Student: The target is a fungal riboflavin kinase, or possibly one domain of it. Its sequence is MTSRPSVVGPDAGPEAPYPLHMEGKVISGFGRGSKELGIPTANLPVDEAMTPWISDMASGVYFGYASLALPSEHPDAPSSASSNAAPQSGTEDALLSAEAPANPPFHIFPMVMSIGYNPFYKNEVRSAEVHVLHKFTADFYDVPMRLLILGFIREEKDYKSLEALIEDINFDCEVAKNSLAREAWAPEKGRVISGKDVGGHLDAQWLVRDA

The starting nanobody is AVQLQASGGGFVQPGGSLRLSCAASGFTVSDYDMGWFRQAPGKEREFVSAISEGSGSTYYADSVKGRFTISRDNSKNTVYLQMNSLRAEDTATYYCARMVGFNSVPYGSLARVAVWGQGTQVTVSS

Backbone model:
Amino acid sequence: MTSRPSVVGPDAGPEAPYPLHMEGKVISGFGRGSKELGIPTANLPVDEAMTPWISDMASGVYFGYASLALPSEHPDAPSSASSNAAPQSGTEDALLSAEAPANPPFHIFPMVMSIGYNPFYKNEVRSAEVHVLHKFTADFYDVPMRLLILGFIREEKDYKSLEALIEDINFDCEVAKNSLAREAWAPEKGRVISGKDVGGHLDAQWLVRDA
Amino acid sequence: AVQLQASGGGFVQPGGSLRLSCAASGFTVSDYDMGWFRQAPGKEREFVSAISEGSGSTYYADSVKGRFTISRDNSKNTVYLQMNSLRAEDTATYYCARMVGFNSVPYGSLARVAVWGQGTQVTVSS
Repeated sequence: MTSRPSVVGPDAGPEAPYPLHMEGKVISGFGRGSKELGIPTANLPVDEAMTPWISDMASGVYFGYASLALPSEHPDAPSSASSNAAPQSGTEDALLSAEAPANPPFHIFPMVMSIGYNPFYKNEVRSAEVHVLHKFTADFYDVPMRLLILGFIREEKDYKSLEALIEDINFDCEVAKNSLAREAWAPEKGRVISGKDVGGHLDAQWLVRDA
Repeated sequence: AVQLQASGGGFVQPGGSLRLSCAASGFTVSDYDMGWFRQAPGKEREFVSAISEGSGSTYYADSVKGRFTISRDNSKNTVYLQMNSLRAEDTATYYCARMVGFNSVPYGSLARVAVWGQGTQVTVSS
């Protein structure tokens, strides 16, 4: 009776105001204070001019997809898939001038996200904390990240202990995974999620768009 | 092993000052949010102050603002609480804490504490 649902949102797909878009650069993909959570956590700088909707959102836990432009040397980057984008022209002039950074592809992962206030700026500055639902084998730094926010799981609440908090976060992650597994919530055919093609109807172009 | 060793408590008259120290081992203090909490007899443990990972931004409970200052010395892996203008109501056992940076938990919550230090007693009495 008091247990939370294991799936949220309509089966037909996200409804207004979703999807919501947010992006930024992750300084480090593993926050040291998040080891107790058992998954990587990234704080995004909140630019309220670029994300004006965030000031109106309830504090709580949201879900959707994150995309990361992992460097090609990162072990979780699908380097074999990206090799088809290598220039094959044989034009040495392009190669000699191409000391500019390559355009790494964005890789899509499920995520949960908390929206709240930065505790050091007491109710003045919104903050976003992203839990990417993928076990990365290496840290990543200074990586562009995009968020496609699709739904709301629960409101912010207080807890008697860190252990109680962790238990609820683990359930939030399960709710997100269950909810995103539905056809209308999975990206369109041809997109790869955590290395797998799941085939759905969700428009995920924004996550992988050219900058 | 992760340990937090709080010290510097004592007996002081109202209006006096004390400086508490929290020496950390097993981790680097600047990598975590660190805080001070206190517990008076018969009361629940309450938030006093915090200092953020990295930047060292500081935050204070309303009851101690302007009187207490939290600081950090990274070379000594130590967090400090300078307590000035002490009052009888500041009498408590003070605890250093390593905290999680999780924004969906209300500010000052005990659920943000991952590691507690041992307490040091502060007694303010005439």

What is the site like?

Tutor: It combines helices, strands and loops, with both hydrophobic and charged side chains. All structures and changes in binding here are computed, not measured. Numbering is sequential along each chain, not an antibody scheme.

Student: The first round puts serine in place of binder Ala111, which rests on target Tyr159 and Ser161, and proline in place of Ala114, which grazes target Glu36 and Leu162. True or false: binding strengthens.

Tutor: False; predicted binding gets far weaker, with no reliable pose. Proline may distort the base of CDR3, but neither mutation is tested alone. The start remains the current lead.

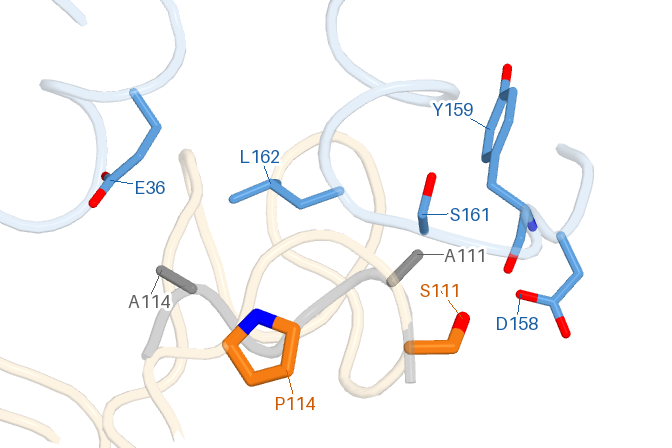
Ser111 and Pro114, overlaid on the earlier pose, near target Glu36, Tyr159 and Leu162, with old side chains gray, new ones orange and target residues blue. These views use one predicted model apiece and draw its polar contacts as dashes; the text goes by what most predictions agree on, which may be fewer bonds.

Student: Next come valines in place of Ser52 and Tyr59, both against target Phe120, and tyrosine in place of Gly101, which grazes target Glu129. Is this variant worse?

Tutor: No, they're predicted to be comparable, so the current lead stays. Both valines meet target Phe120, perhaps preserving enough packing, though position 59 loses target Lys122. Tyr101 only brushes the target.

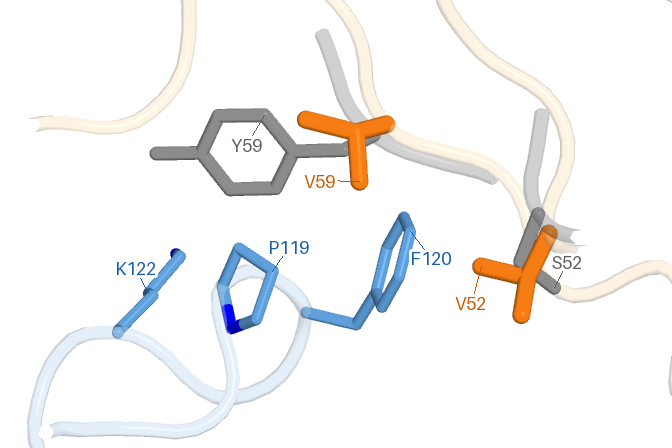
Val52 and Val59 near target Pro119, Phe120 and Lys122.

Student: Binder Asn103 hydrogen-bonds to target Ser114, Ser127 and Glu129, Ser104 skims the target, and Leu110 makes no lasting contact. With leucine, glycine and alanine in their respective places, would binding suffer?

Tutor: No, predicted binding actually improves, and all three carry forward. The pose shifts: Leu103 lies against target Val112, Met113, Ser114 and Ile169, while Gly104's backbone hydrogen-bonds to target Arg154 and Lys157. Leucine plausibly suits this largely hydrophobic pocket, and glycine may let the backbone approach, though their effects aren't separated.

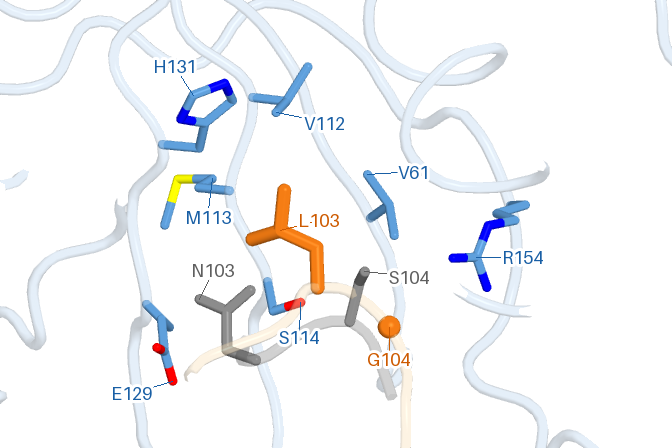
Leu103 and Gly104 near target Val112, Ser114 and Arg154, with the old binder overlaid on the new pose.

Student: Now asparagine goes in place of that hydrogen-bonded Gly104, and isoleucine in place of Ala110, which has no stable contact. True or false: binding strengthens.

Tutor: True, modelled binding improves, making this the current lead. In a shifted pose, Asn104 trades the backbone bonds for contact with target Val61, Ile110 brushes target Lys160, and more of CDR2 meets target Phe120. That added packing may outweigh the lost bonds.

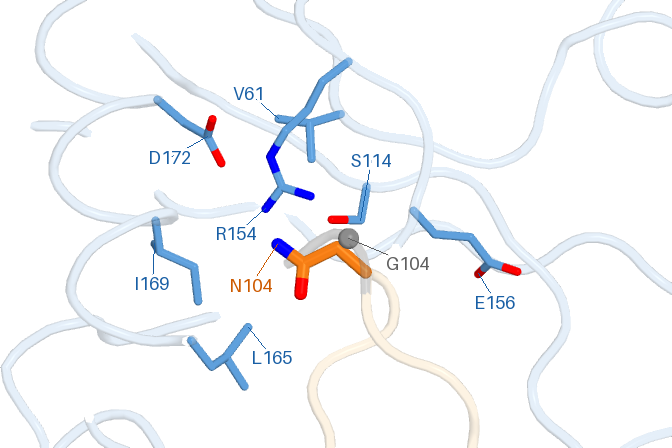
Asn104 near target Val61, Ser114 and Arg154.

Student: Take aspartate in place of the noncontacting Ser30, glycine in place of Asn104 beside target Val61, and leucine in place of Phe102, which touches target Ser34, Leu37, Thr41, Leu165 and Ile169. Is that worse?

Tutor: No, it's predicted to be better, and all three stay. Gly104 regains its backbone bonds, Leu102 meets target Ser34, Ile39, Leu165 and Ile169, and Asp30 makes no lasting contact. Binder Leu103 gains target Val61, Val112 and Ile169, suggesting that smaller neighbours help it settle.

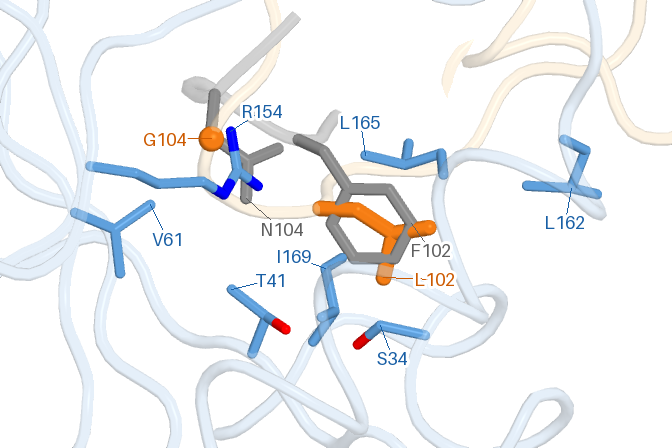
Leu102 and Gly104 near target Ser34, Arg154, Leu165 and Ile169.

Student: With tyrosine in place of Thr58, which grazes target Phe120, and valine in place of Ala111, against target Tyr159 and Leu165, would binding suffer?

Tutor: Yes, predicted binding suffers badly, so both are dropped. Val111 touches target Ser161 and Leu165 but loses target Tyr159, and binder Leu102 loses some packing. Position 111 may have little room, though Tyr58 could also be responsible.

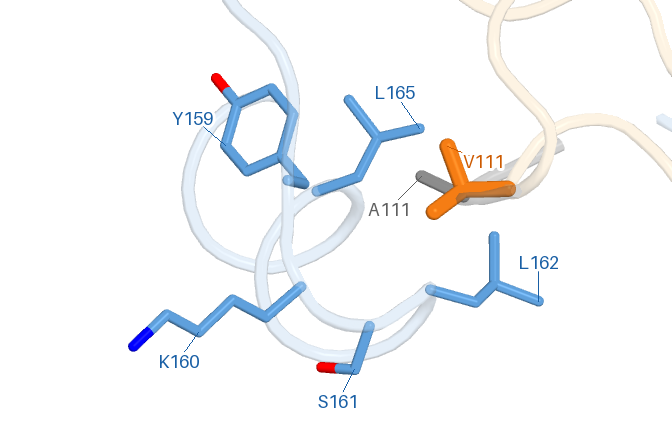
Val111 near target Tyr159, Ser161 and Leu165.

Student: Binder Asp31 forms a salt bridge with target Arg32, Val105 touches target Tyr159 and Leu165, and Tyr107 touches target Pro119. True or false: tyrosine, isoleucine and phenylalanine in their respective places strengthen binding.

Tutor: False; computed binding gets much weaker, and none is kept. Ile105 and Phe107 retain the old contacts, but Tyr31 hardly reaches target Arg32. Losing that charge pair is the likeliest cause.

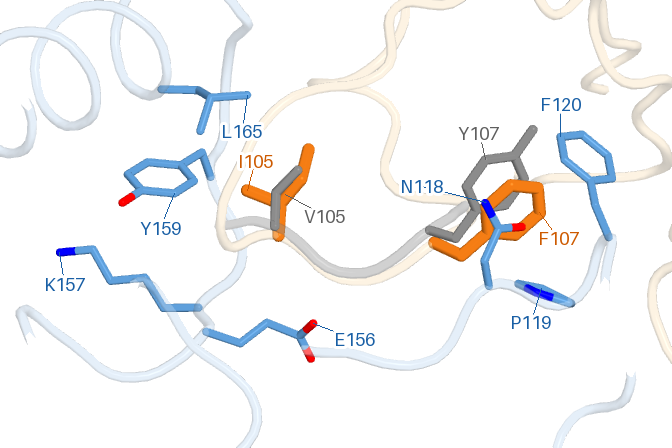
Ile105 and Phe107 near target Pro119, Phe120, Tyr159 and Leu165.

Student: Is arginine in place of Met99, which has no lasting target contact, worse than the current lead?

Tutor: No, it's predicted to be better, and it carries forward. Arg99 has no stable contact either, though binder Phe47 now meets target Phe120, and binder Glu53 hydrogen-bonds to the backbone of target Arg32. The effect may be indirect; the contacts don't show how.

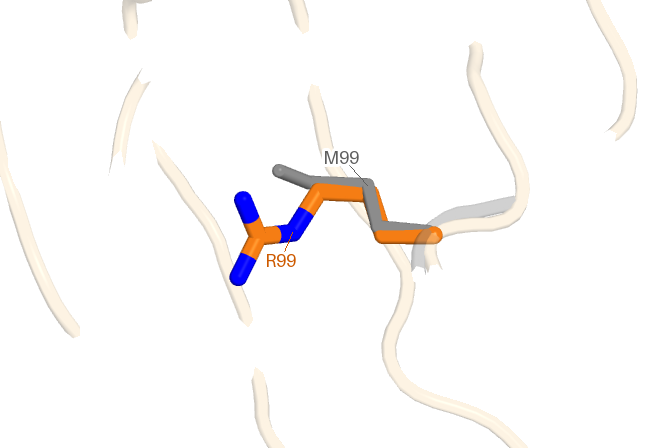
Arg99, with no target residue close enough to draw.

Student: Binder Gly104 now hydrogen-bonds to target Ser114, Arg154 and Lys157, and Tyr107 rests on target Pro119 and Phe120. With isoleucine and leucine in their respective places, would binding suffer?

Tutor: Yes, modelled binding suffers greatly, and the current lead stands. Ile104 loses those bonds and takes over target Val61 from binder Leu103, while Leu107 loses target Phe120. A branched side chain at 104 may crowd the pocket.

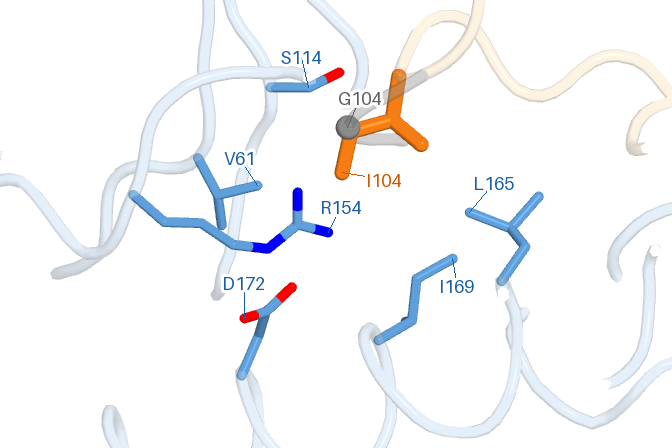
Ile104 near target Val61, Ser114 and Ile169.

Student: Next is glutamine in place of Leu103, which nestles among target Val61, Val112, His131 and Ile169, plus tyrosine in place of Ile110 and tryptophan in place of Ala114, both just skimming the target. True or false: binding strengthens.

Tutor: False; predicted binding gets far weaker, no credible pose emerges, and nothing is kept. Burying a polar amide in that pocket could be costly, as could accommodating the large rings.

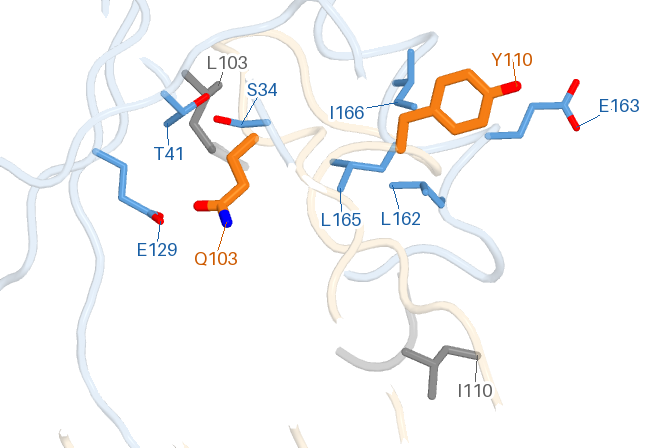
Gln103 and Tyr110, overlaid on the earlier pose, near target Thr41, Glu129 and Leu162.

Student: Binder Tyr59 touches target Asn118, Gly101 grazes target Ser34, Thr41 and Glu129, and Val105 rests on target Tyr159 and Leu165. Is a variant with isoleucine, phenylalanine and threonine in their respective places worse?

Tutor: Yes, far worse by prediction, so it's discarded. Without a trustworthy pose, reasons are tentative: threonine brings a hydroxyl to a hydrophobic patch, and phenylalanine may not fit, although an earlier design tolerates tyrosine there.

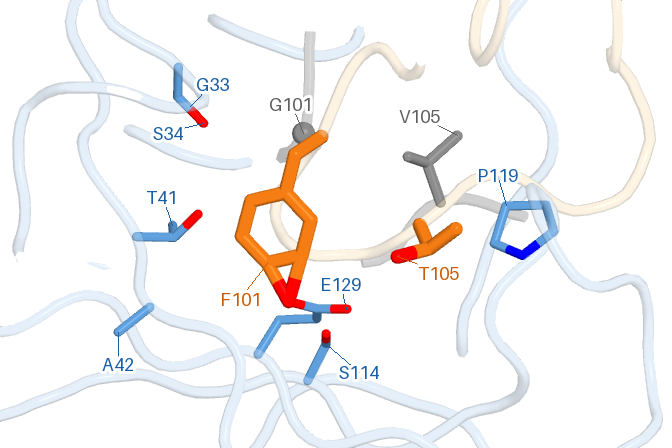
Thr105 and Phe101 with target Ser34, Thr41 and Glu129.

Student: With phenylalanine in place of the hydrogen-bonded Gly104, and serine in place of Ala111, against target Tyr159 and Leu165, would binding suffer?

Tutor: Yes, computed binding falls sharply, and neither stays. Ser111 retains those neighbours. Phe104 spreads across target Val61, Val112, Met113, Ser114 and Ile169 but loses the backbone bonds, for which the extra packing apparently doesn't compensate.

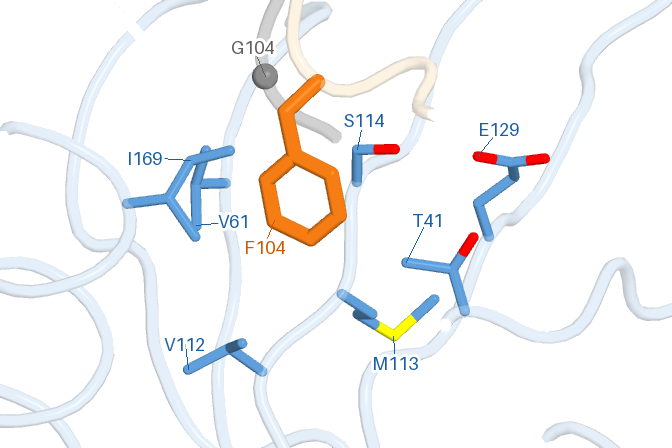
Phe104 near target Val61, Val112, Ser114 and Ile169.

Student: Binder Tyr32 lies on target Arg32 and Gly33 and hydrogen-bonds to target Glu36; binder Tyr107 covers target Pro119 and Phe120. True or false: aspartate and arginine in their respective places strengthen binding.

Tutor: False; predicted binding gets much weaker, so both are dropped. Asp32 bonds to the target's backbone but loses target Glu36, which may repel it. Arg107 bonds to target Asn43 but loses target Phe120. The new bonds seem poor substitutes for aromatic packing.

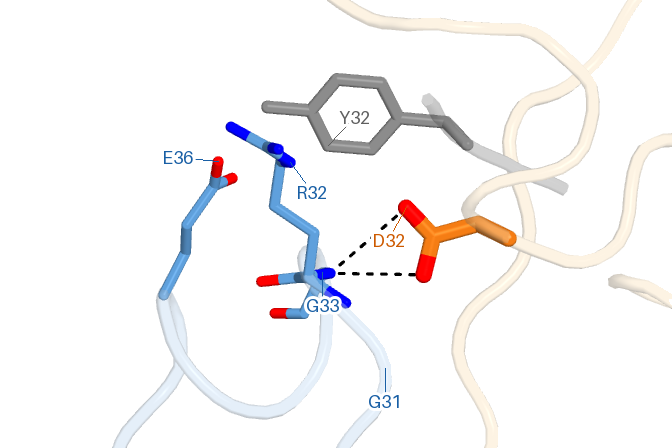
Asp32 near target Arg32, Gly33 and Glu36.

Student: Consider aspartate in place of Glu53, bonded to target Arg32, phenylalanine in place of Leu102, against target Ser34 and Ile39, and serine in place of the hydrogen-bonded Gly104. Is that worse?

Tutor: Yes, much worse in the predictions, and the current lead stays. The shorter Asp53 loses its bond, Phe102 exchanges target Ser34 for Leu37, and Ser104 keeps only the bond to target Lys157. These losses may add up.

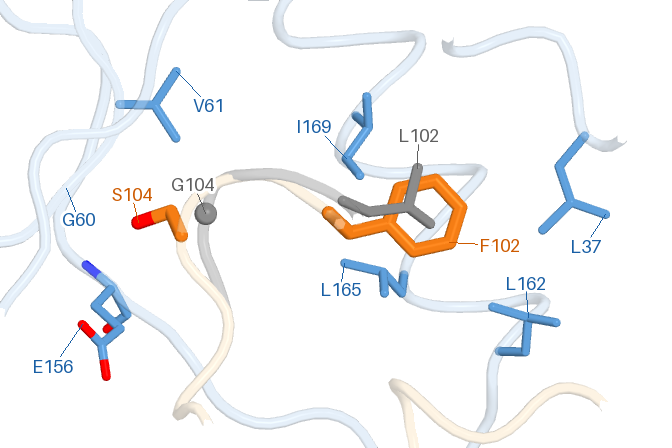
Phe102 and Ser104 near target Leu37, Gly60 and Leu165.

Student: With valine in place of Gly108, which has no stable target contact, would binding suffer?

Tutor: No, it's expected to hold steady, and valine isn't adopted. Val108 also makes no lasting contact, which probably explains why little changes.

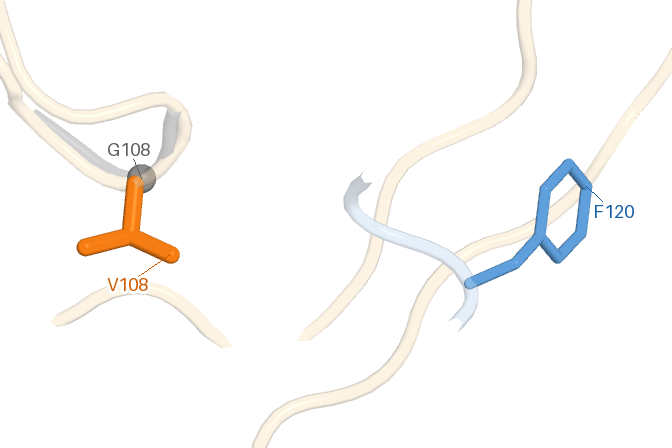
Val108 with target Phe120.

Student: True or false: asparagine in place of Gly101, lightly touching target Ser34, Thr41 and Glu129, strengthens binding.

Tutor: False; predicted binding is essentially unchanged, so glycine stays. Asn101 also brushes target Ala42 and Asn43, apparently too lightly to help.

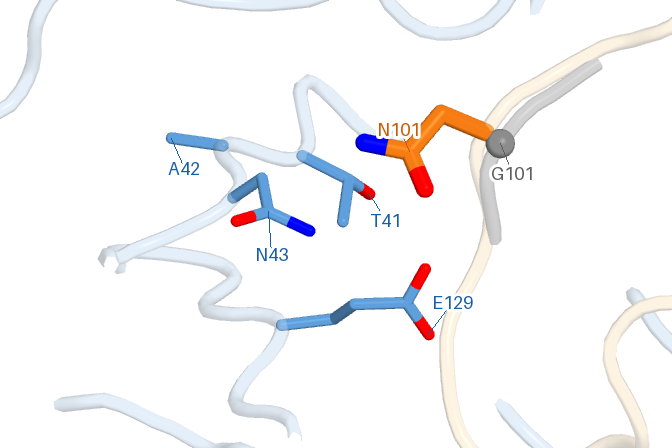
Asn101 near target Thr41, Ala42, Asn43 and Glu129.

Student: Take phenylalanine in place of both Leu102, against target Ile39 and Leu165, and the noncontacting Gly108, plus valine in place of Ile110, which grazes target Tyr159 and Lys160. Is this worse?

Tutor: Yes, modelled binding is far worse, and none is kept. Phe108 reaches target Pro119 and Phe120, and Phe102 gains target Leu37, Leu162 and Ile166. However, binder Leu103 loses target Val61, and Gly104 its bond to target Ser114. The added bulk may unseat the loop.

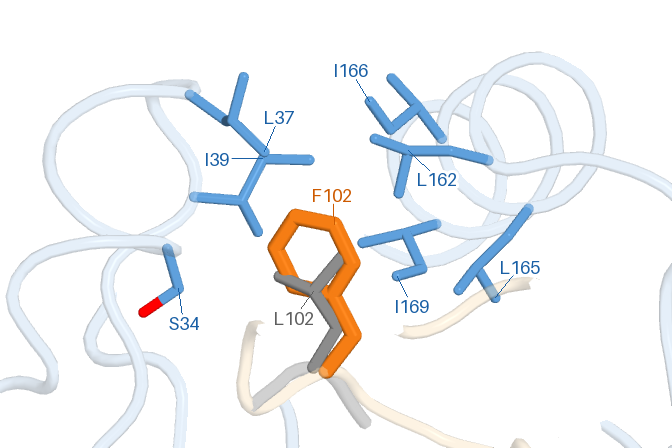
Phe102 near target Leu37, Leu162, Leu165 and Ile166.

Student: Suppose aspartate goes in place of Tyr32, bonded to target Glu36, phenylalanine in place of Leu103 in its pocket, and tyrosine in place of Ile110, near target Lys160. Would binding suffer?

Tutor: Yes, predicted binding suffers heavily, leaving the current lead unchanged. Phe103 keeps the pocket contacts and Tyr110 leans on target Lys160, but Asp32 again loses target Glu36, and binder Arg112 loses its salt bridge to target Glu129. Repulsion or crowding could be responsible.

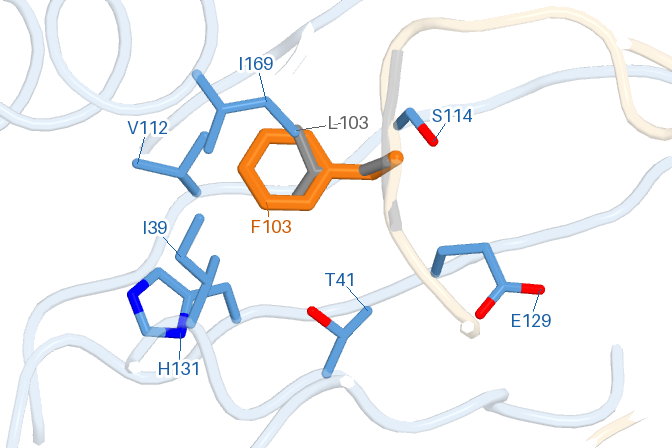
Phe103 near target Val112, Ser114, His131 and Ile169.

Student: Which design is best overall?

Tutor: The one from round eight, predicted to bind far better than the start, with a confidently modelled interface. It carries Asp30, Arg99, Leu102, Leu103, Gly104 and Ile110: AVQLQASGGGFVQPGGSLRLSCAASGFTVDDYDMGWFRQAPGKEREFVSAISEGSGSTYYADSVKGRFTISRDNSKNTVYLQMNSLRAEDTATYYCARRVGLLGVPYGSIARVAVWGQGTQVTVSS

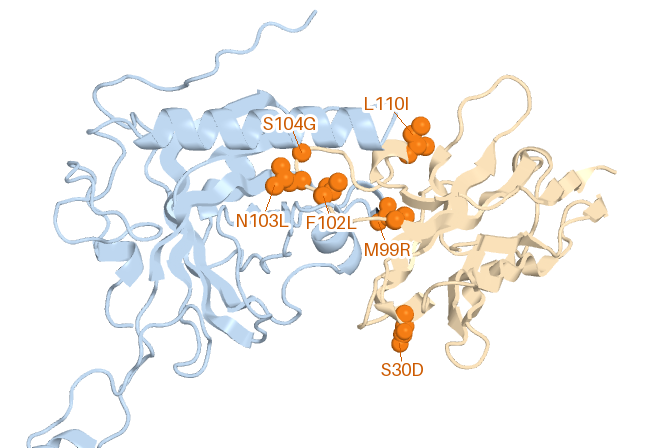
The final complex, target pale blue and binder pale orange, with side chains that differ from the start as orange spheres.

Student: So what does this target want from a binder?

Tutor: The predictions favor a CDR3 with moderately sized hydrophobic side chains: Leu102 against target Ile39, Leu165 and Ile169, Leu103 in the pocket by target Val61 and Val112, and Val105 and a small Ala111 on target Tyr159 and Leu165. Glycine at 104 supplies backbone hydrogen bonds, although asparagine appears in one improved design. Arg99 is the only gain traced to a single mutation, and seems to act indirectly.

Around that core, they favor an aromatic residue at 107 on target Pro119 and Phe120, Tyr32 bonded to target Glu36, and salt bridges from binder Asp31, Arg98 and Arg112 to target Arg32, Glu36 and Glu129, respectively. Judging from combined mutations, they disfavor losing the charge at binder position 31, adding charge at 32 or 107, polar side chains at 103 or 105, and extra bulk at 102 through 104, even when it adds contacts.